The starting design was a nanobody modelled against a GNAT family N-acetyltransferase from Sphingobacterium, with its CDR3 loop lying along one of the enzyme's strands and its CDR2 resting against a helix. All structures and binding outcomes described here came from computation rather than measurement.

Target sequence: MIKLEPFSSEDFQRLISWVTDAKILVQFAGTKFKYPLSTDQLEAHLNESKRHVFKGVLFPENNVIGHAEIQVDEPGIGLISRVIIGDPNYRGKGLGKELLSAVCKKGFDELNLQQLDLNVYDWNHQAIHCYRQVGFEVIPFKKRITIFNGEEWNVLRMRISKKLN

Starting nanobody sequence: QVQLVESGGGVVQAGGSLRLSCAASGSDFSGYSPAWYRQAPGNVRRLVAAIYADDGSTNYEDSVRGRFTISRDNAENTVSLQMNSLKPEDTAIYYCNVQDAGFIAGGGIPSWGQGTQVTVSS

Structure prediction before any mutation:
């Protein structure tokens, strides 16, 4: 079982240790951070209002294995980002789905959000598969294309809504 | 980090076969979800076939279903695409990719190799 706990300065070195090269940093966070990831960058990141940053703790072992963020720019709608299972030994074991489910529960139950969104490239079929198993669905959204090495990558928006009852 | 090298492309007559191979180096990739994508000139890169690490299921683009087979060999850190009954519309650069199951949601940029050209003559 994975529970989310607040991410704080005590967690900085652990997260840095998961981000071992510039390619991993880009996969984790896009252009948000500059390699090498540093405590100064993470302090600035935590000081941003409207951002909720969490560590994922695996129970009963009480091991910190993951990271997740929810940004609330609009009332009632959260944007999920930077969701990672950091320790390679815990990857590919269904824990990513558990972590994402815990993020949704945190947003709905503790942040009182009504909807949670995420972005995903349309080619990323494993991620889309995982999101659908949690209950996300593709929604209409402003067309967004990322261009990388002359290629156009479409960004899909997916959404899960708080269930009534 | 996993590095990927594609091979096995070439020129083949319609109705022929090719086997693409993707060698992964670095770490064990048994926990990753491998896939093949292709890109024809002037088009976007599209999924051809994938194996999902979470349940081992496969997914194929409709136009290749029954003709192409994706497989993996975790002991050799390779993923392959057997392409049978090739058609001129299969002409494209083919790329292999592994989705790291540890990166669940992010706006990151994936790592792509150079790809391998497949050309099918009529």
């Amino acid at each position: 079982m994975i529970k989310l706990e607040p991410f704080s300065s005590e967690d900085f070195q652990r997260l840095i240790s998961w981000v071992t090269d510039a390619k991993i940093l880009v996969q984790f966070a896009g252009t948000k951070f500059k390699y090498p990831l540093s405590t100064d960058q993470l302090e600035a990141h935590l000081n941003e209002s409207k951002r909720h940053v969490f560590k994922g703790v695996l129970f009963p072992e009480n091991n910190v294995i993951g990271h997740a963020e929810i940004q609330v720019d609009e009332p009632g709608i959260g944007l999920i980002s930077r969701v990672i299972i950091g320790d390679p030994n815990y990857r590919g074991k269904g824990l990513g789905k558990e972590l994402l489910s815990a993020v949704c529960k945190k947003g709905f139950d503790e942040l009182n959000l009504q909807q949670l969104d995420l972005n995903v490239y349309d080619w990323n079929h494993q991620a889309i598969h995982c999101y659908r198993q949690v209950g996300f669905e593709v929604i209409p959204f402003k067309k967004r294309i990322t261009i990388f090495n002359g290629e156009e990558w479409n960004v899909l928006r997916m959404r899960i809504s708080k269930k009534l009852n | 980090q996993v590095q990927l090298v594609e091979s096995g492309g070439g020129v083949v007559q319609a109705g022929g076969s090719l086997r693409l191979s993707c060698a992964a180096s670095g770490s064990d990739f048994s926990g990753y979800s491998p896939a093949w994508y292709r890109q024809a000139p002037g088009n976007v890169r599209r999924l051809v076939a994938a194996i999902y690490a979470d349940d081992g299921s496969t997914n194929y683009e409709d136009s290749v279903r029954g003709r192409f087979t994706i497989s993996r060999d975790n002991a050799e850190n390779t993923v392959s695409l057997q392409m049978n009954s090739l058609k001129p519309e299969d002409t494209a650069i083919y790329y292999c990719n592994v989705q790291d199951a540890g990166f669940i949601a992010g706006g990151g940029i994936p790592s792509w190799g150079q790809g391998t050209q497949v050309t099918v003559s009529s």

Residues are numbered sequentially along each chain, without an antibody numbering scheme. In CDR3, the backbone of G102, I104 and A105 hydrogen-bonded to the target's backbone at R82, V83 and I85. The binder's F103 packed against target I24, Q27, F28 and I84, and its D100 formed a salt bridge with target R91. In CDR2, Y52 lay against the target helix carrying Q126 and H129. The framework took part too, with Y37 on target W123 and R45 paired with target E151. Every substitution below was made in the nanobody and compared with the current lead, initially this design.

The first variant, D55→G, reduced predicted binding. The CDR2 aspartate had only grazed target H129, and with glycine the model found no reliable placement for the nanobody. So light a contact does not explain the loss, though glycine may have made the loop too flexible.

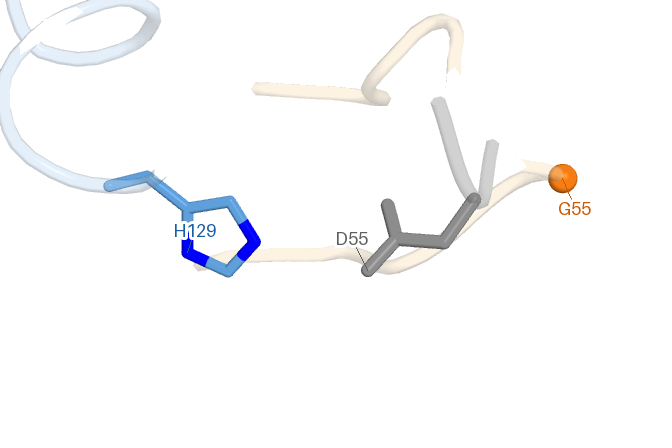
D55→G beside target H129, with the old side chain in gray, the new one in orange and the target's residues in blue. Throughout, dashed lines are the polar contacts of just the one model drawn; the text goes by what most predictions agree on, which may be fewer bonds.

With Q99→D in CDR3, predicted binding was essentially unchanged. Glutamine had hydrogen-bonded to target N124 and packed against Q126, and the shorter aspartate kept only the packing. The nanobody shifted, costing G102 its backbone bond to target I85 and F103 its contacts with I24 and Q27. These losses apparently mattered little, but the lead kept its glutamine.

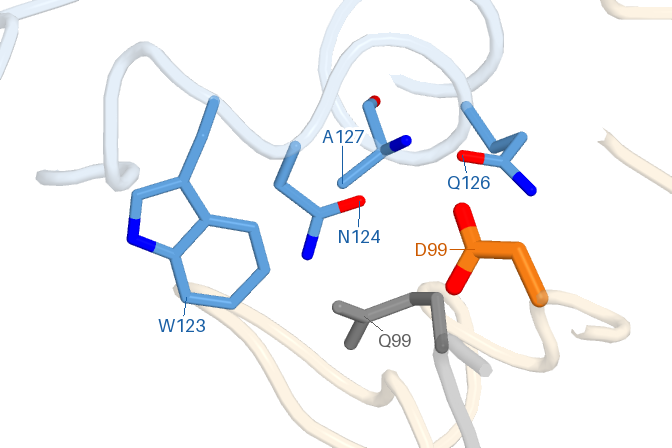
Q99→D with target W123, N124, Q126 and A127.

A105→Q also left predicted affinity about where it was. Alanine had bonded through its backbone to target R82 and V83 while packing on V83 and Y131. Glutamine gave up those backbone bonds, packed on S81 and V83, and formed hydrogen bonds with N119 and Y131. The nanobody moved, gaining contacts with target H125 while its W112 left target W123. This looked like an even trade and was not carried forward.

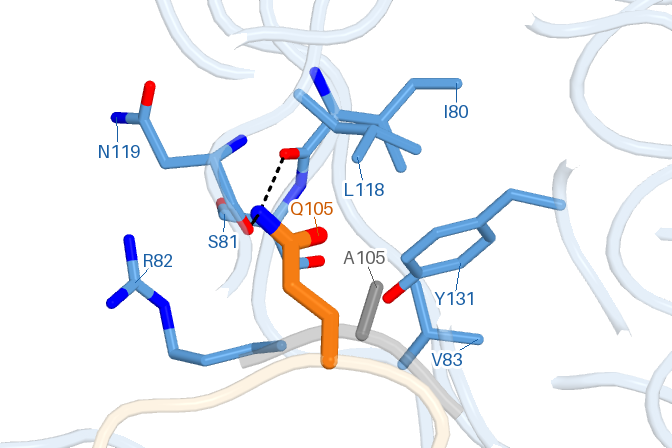
A105→Q among target S81, R82, V83, N119 and Y131.

Next came G102→W + S111→E, which together made no real difference to predicted binding. Tryptophan lost glycine's backbone bond to target I85 and only brushed I84 and I85, while position 111 exchanged a faint contact with target Q27 for one with K23. The binder's A105 also lost its backbone bond to V83. Neither larger side chain found a substantial partner, and neither was kept.

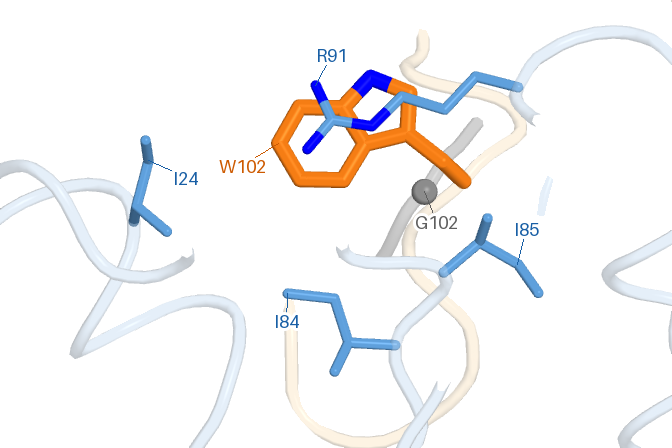
G102→W near target I24, I84, I85 and R91.

Y52→L lowered predicted affinity. Tyrosine had packed against target Q126 and H129, whereas the leucine variant had no dependable pose. Leucine is hydrophobic but shorter, and probably could not replace a broad, flat ring on this polar helix surface.

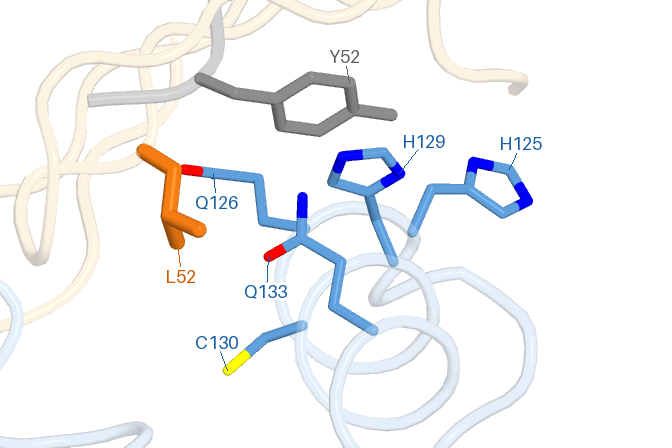
Y52→L facing target H125, Q126 and H129.

For S33→F + A101→Y, predicted binding was reduced. The CDR1 serine had sat against target Q126, and the CDR3 alanine had just reached target G92. With aromatic rings at both positions, the complex could not be modelled with confidence. Crowding is plausible, but either substitution could have been responsible.

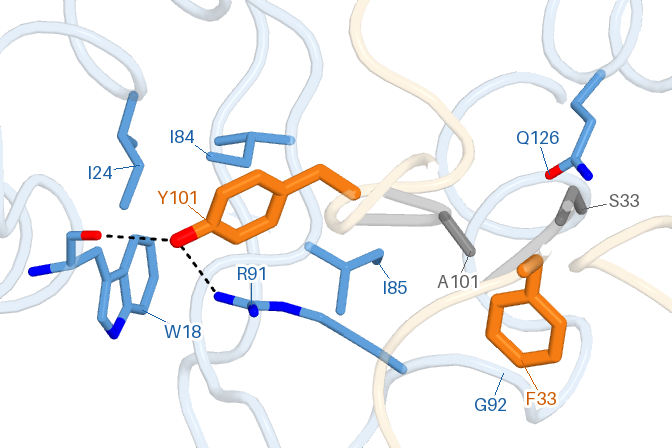
S33→F + A101→Y with target residues including R91, G92 and Q126.

G107→F improved predicted binding. Glycine had made only glancing contact with target G30 and Y121. Phenylalanine packed against F28, A29, G30, S81 and R82, and its backbone hydrogen-bonded to that of Q27. Elsewhere, the binder's Q1 reached target K23 and D55 bonded to H129, while W112 lost its packing on W123. A side chain here seemed to anchor a previously loose part of CDR3, and this variant became the current lead.

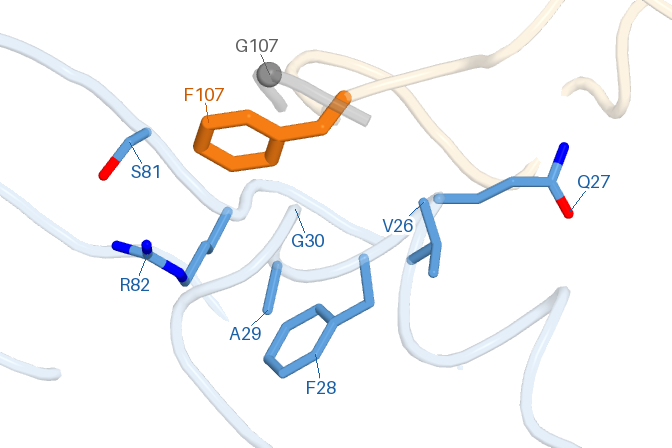
G107→F with target Q27, F28, A29, G30, S81 and R82.

Predicted affinity fell with V98→T. Valine had lain at the very edge of contact with target Q126, yet the threonine variant gave no trustworthy pose. The contacts offer little explanation. Swapping a methyl group for a hydroxyl may have disturbed the nanobody's own packing at the base of CDR3.

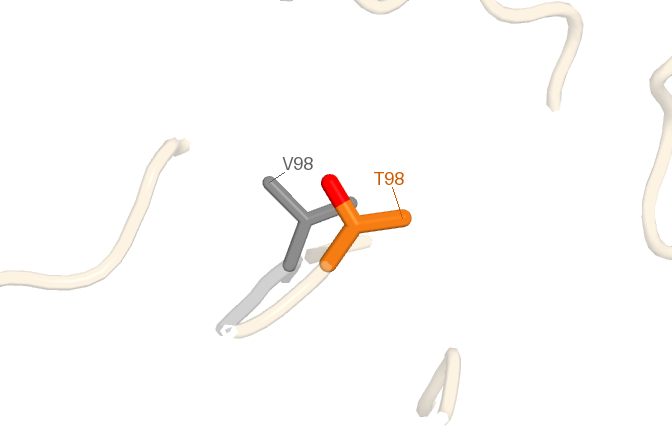
V98→T, with no target residue close enough to be drawn.

The pair Y52→H + D55→H sharply reduced predicted binding. In the current lead, Y52 packed on target Q126 and H129, and D55 hydrogen-bonded to H129 and Q133. With histidines in their place, no convincing complex emerged. The variant had both a smaller ring and one less negative charge facing the helix, and the two effects could not be separated.

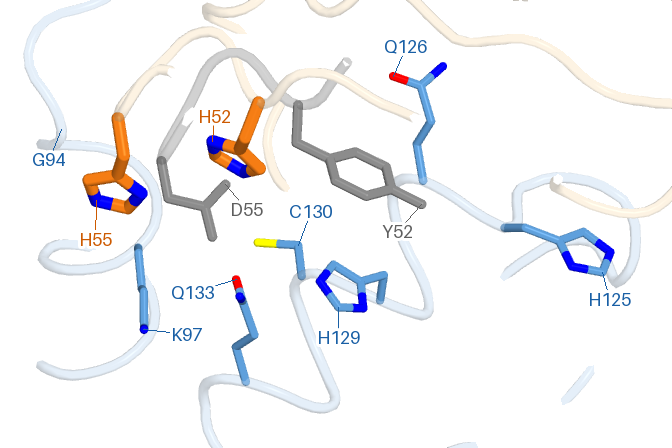
Y52→H + D55→H opposite target Q126, H129 and Q133.

After G108→S, predicted binding was about the same. Glycine had skimmed target Q27, Y121 and W123, while serine packed on W123 and hydrogen-bonded to N124. The binder's N97 also gained a bond to target Q126, but the contacts of Q1 with K23, D55 with H129 and F107 with R82 disappeared. Gains and losses seemed to cancel, so glycine stayed.

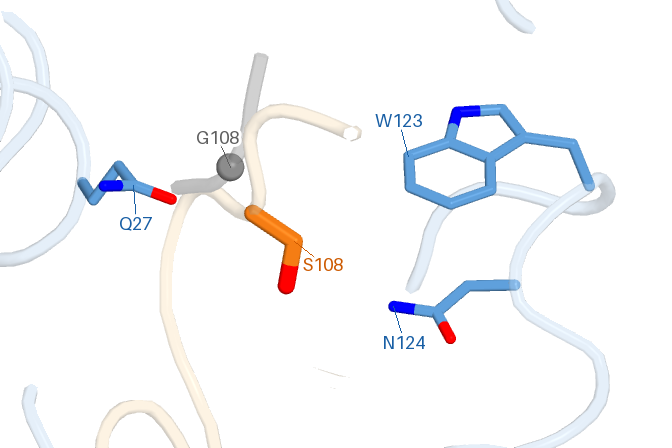
G108→S beside target Q27, W123 and N124.

D54→R caused a large fall in predicted affinity. The aspartate had been in only light contact with target G94, H129, C130 and Q133, but arginine left the nanobody without a reliable pose. Position 54 lay near target K97 and the start of a helix, where exposed backbone NH groups generally favor negative charge. A long, positive side chain was probably a poor match in both size and charge.

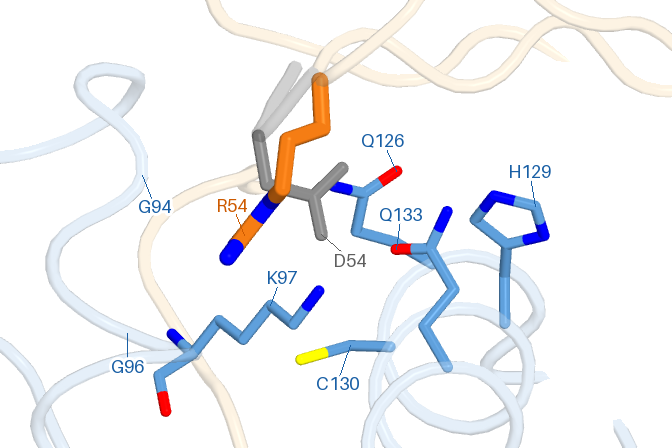
D54→R near target G94, K97, H129, C130 and Q133.

F107→E left predicted binding unchanged. Glutamate kept the backbone bond to target Q27 and the packing on A29, and replaced the ring's other contacts with a salt bridge to R82. An aromatic ring was therefore not essential. The shared backbone bond may have been what counted, or the salt bridge may have compensated for the lost packing. The lead retained phenylalanine.

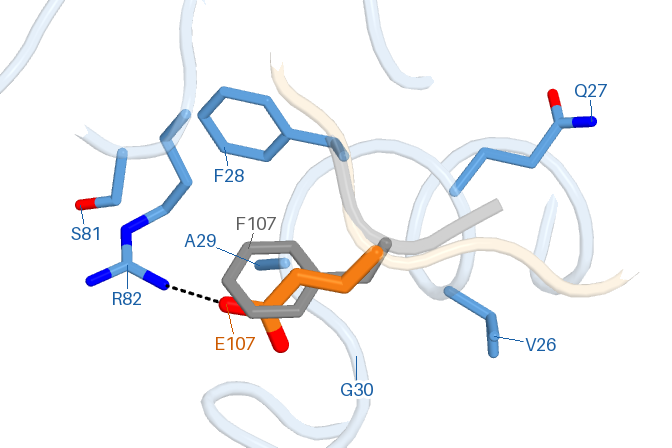
F107→E with target Q27, A29 and R82.

Predicted affinity held steady with S111→L. Leucine packed against target K23, which serine had hardly reached. The binder's G31 and Y32 gained contacts with target G92, and D54 formed a salt bridge with K97. Against that, R45 lost its salt bridge to E151, Q1 left K23 and D55 lost its bond to H129. The rearrangement brought no net benefit and was not adopted.

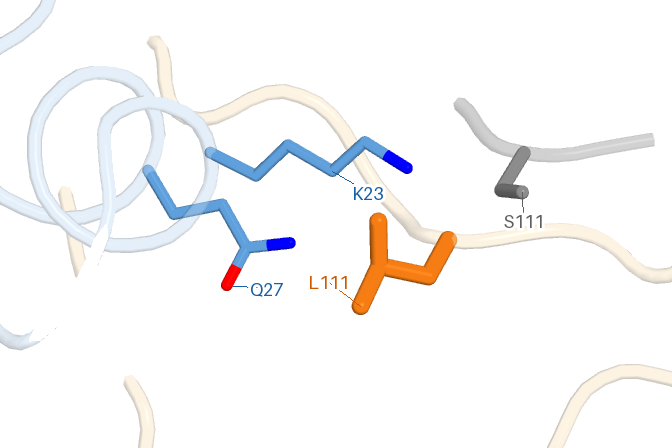
S111→L next to target K23 and Q27.

With Y52→Q, predicted binding was greatly reduced. Tyrosine's packing on target Q126 and H129 gave way to a complex with no well-defined pose. A flexible polar side chain had now failed to stand in for it, as had a hydrophobic one, suggesting that this surface suited the size and shape of the tyrosine ring.

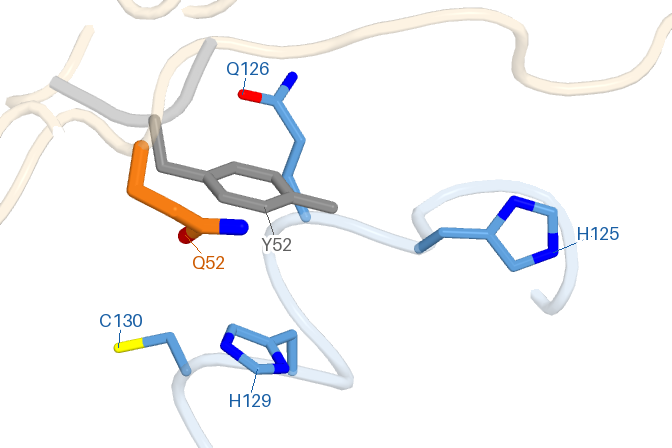
Y52→Q facing target H125, Q126 and H129.

G31→I + G106→S raised predicted affinity substantially. In CDR1, glycine had only brushed target G92, whereas isoleucine packed against R91, whose long side chain offers a nonpolar surface. Position 106 went from faint contact with target Q27 and F28 to faint contact with Q27 alone. The binder's D54 gained hydrogen bonds to the backbone of target G92, K93 and G94, although Q1 left K23, S33 lost a backbone bond to Q126 and F103 left I24.

Better seating against the target's glycine-rich loop may explain the gain, and replacing glycines may also have stiffened the binder's loops. Neither substitution was tested alone, so the credit belongs to the pair, and both entered the current lead.

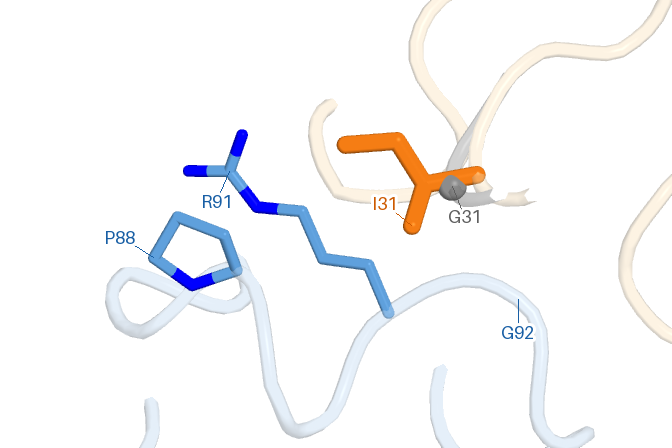
G31→I with target P88, R91 and G92.

A105→S improved predicted binding. Alanine had packed on target V83 and made backbone bonds to R82 and V83. Serine kept the backbone bond to V83 and used its hydroxyl to bond to the backbone of both residues. The binder's F103 regained target I24, while F107 lost contact with R82. Unlike the longer glutamine tried earlier, serine seemed small enough to add polar contacts while staying paired with the strand. It was carried forward.

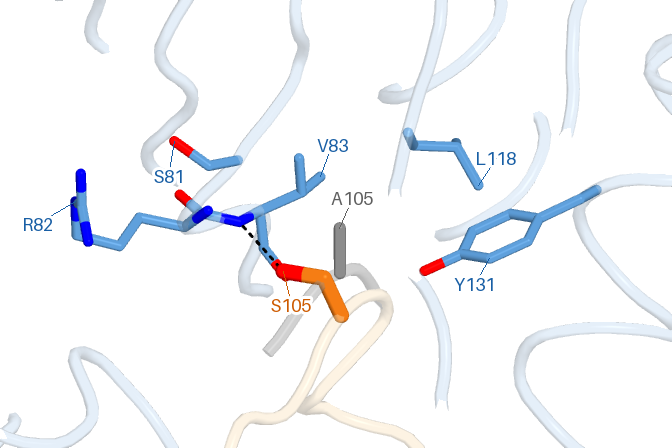
A105→S beside target S81, R82, V83 and Y131.

That variant was the best design overall. It combined G31→I, A105→S, G106→S and G107→F, with a confidently modelled interface and predicted binding far better than at the start.

Final nanobody sequence: QVQLVESGGGVVQAGGSLRLSCAASGSDFSIYSPAWYRQAPGNVRRLVAAIYADDGSTNYEDSVRGRFTISRDNAENTVSLQMNSLKPEDTAIYYCNVQDAGFISSFGIPSWGQGTQVTVSS

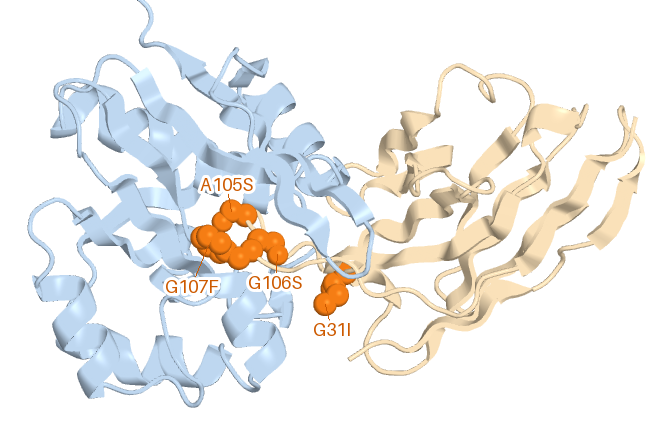
The whole final complex, with the target in pale blue, the binder in pale orange and the side chains that differ from the start as orange spheres.

For this target, the predictions favor a CDR3 that pairs with the backbone from R82 to I85, with hydrophobic side chains at binder positions 103 and 104 and a small hydroxyl at 105. Position 107 did better with a side chain than with glycine, and either phenylalanine or glutamate served. Isoleucine at 31, against target R91, was favored together with serine at 106. In CDR2, the predictions favor tyrosine at 52 against target Q126 and H129, aspartate at 54 toward the G92 to G94 loop, and aspartate at 55 toward H129 and Q133.

Extra bulk at binder positions 102 and 111 offered no predicted gain. The predictions argue against smaller replacements for Y52, positive charge at 54, glycine at 55, threonine at 98, and aromatic rings placed at 33 and 101 together.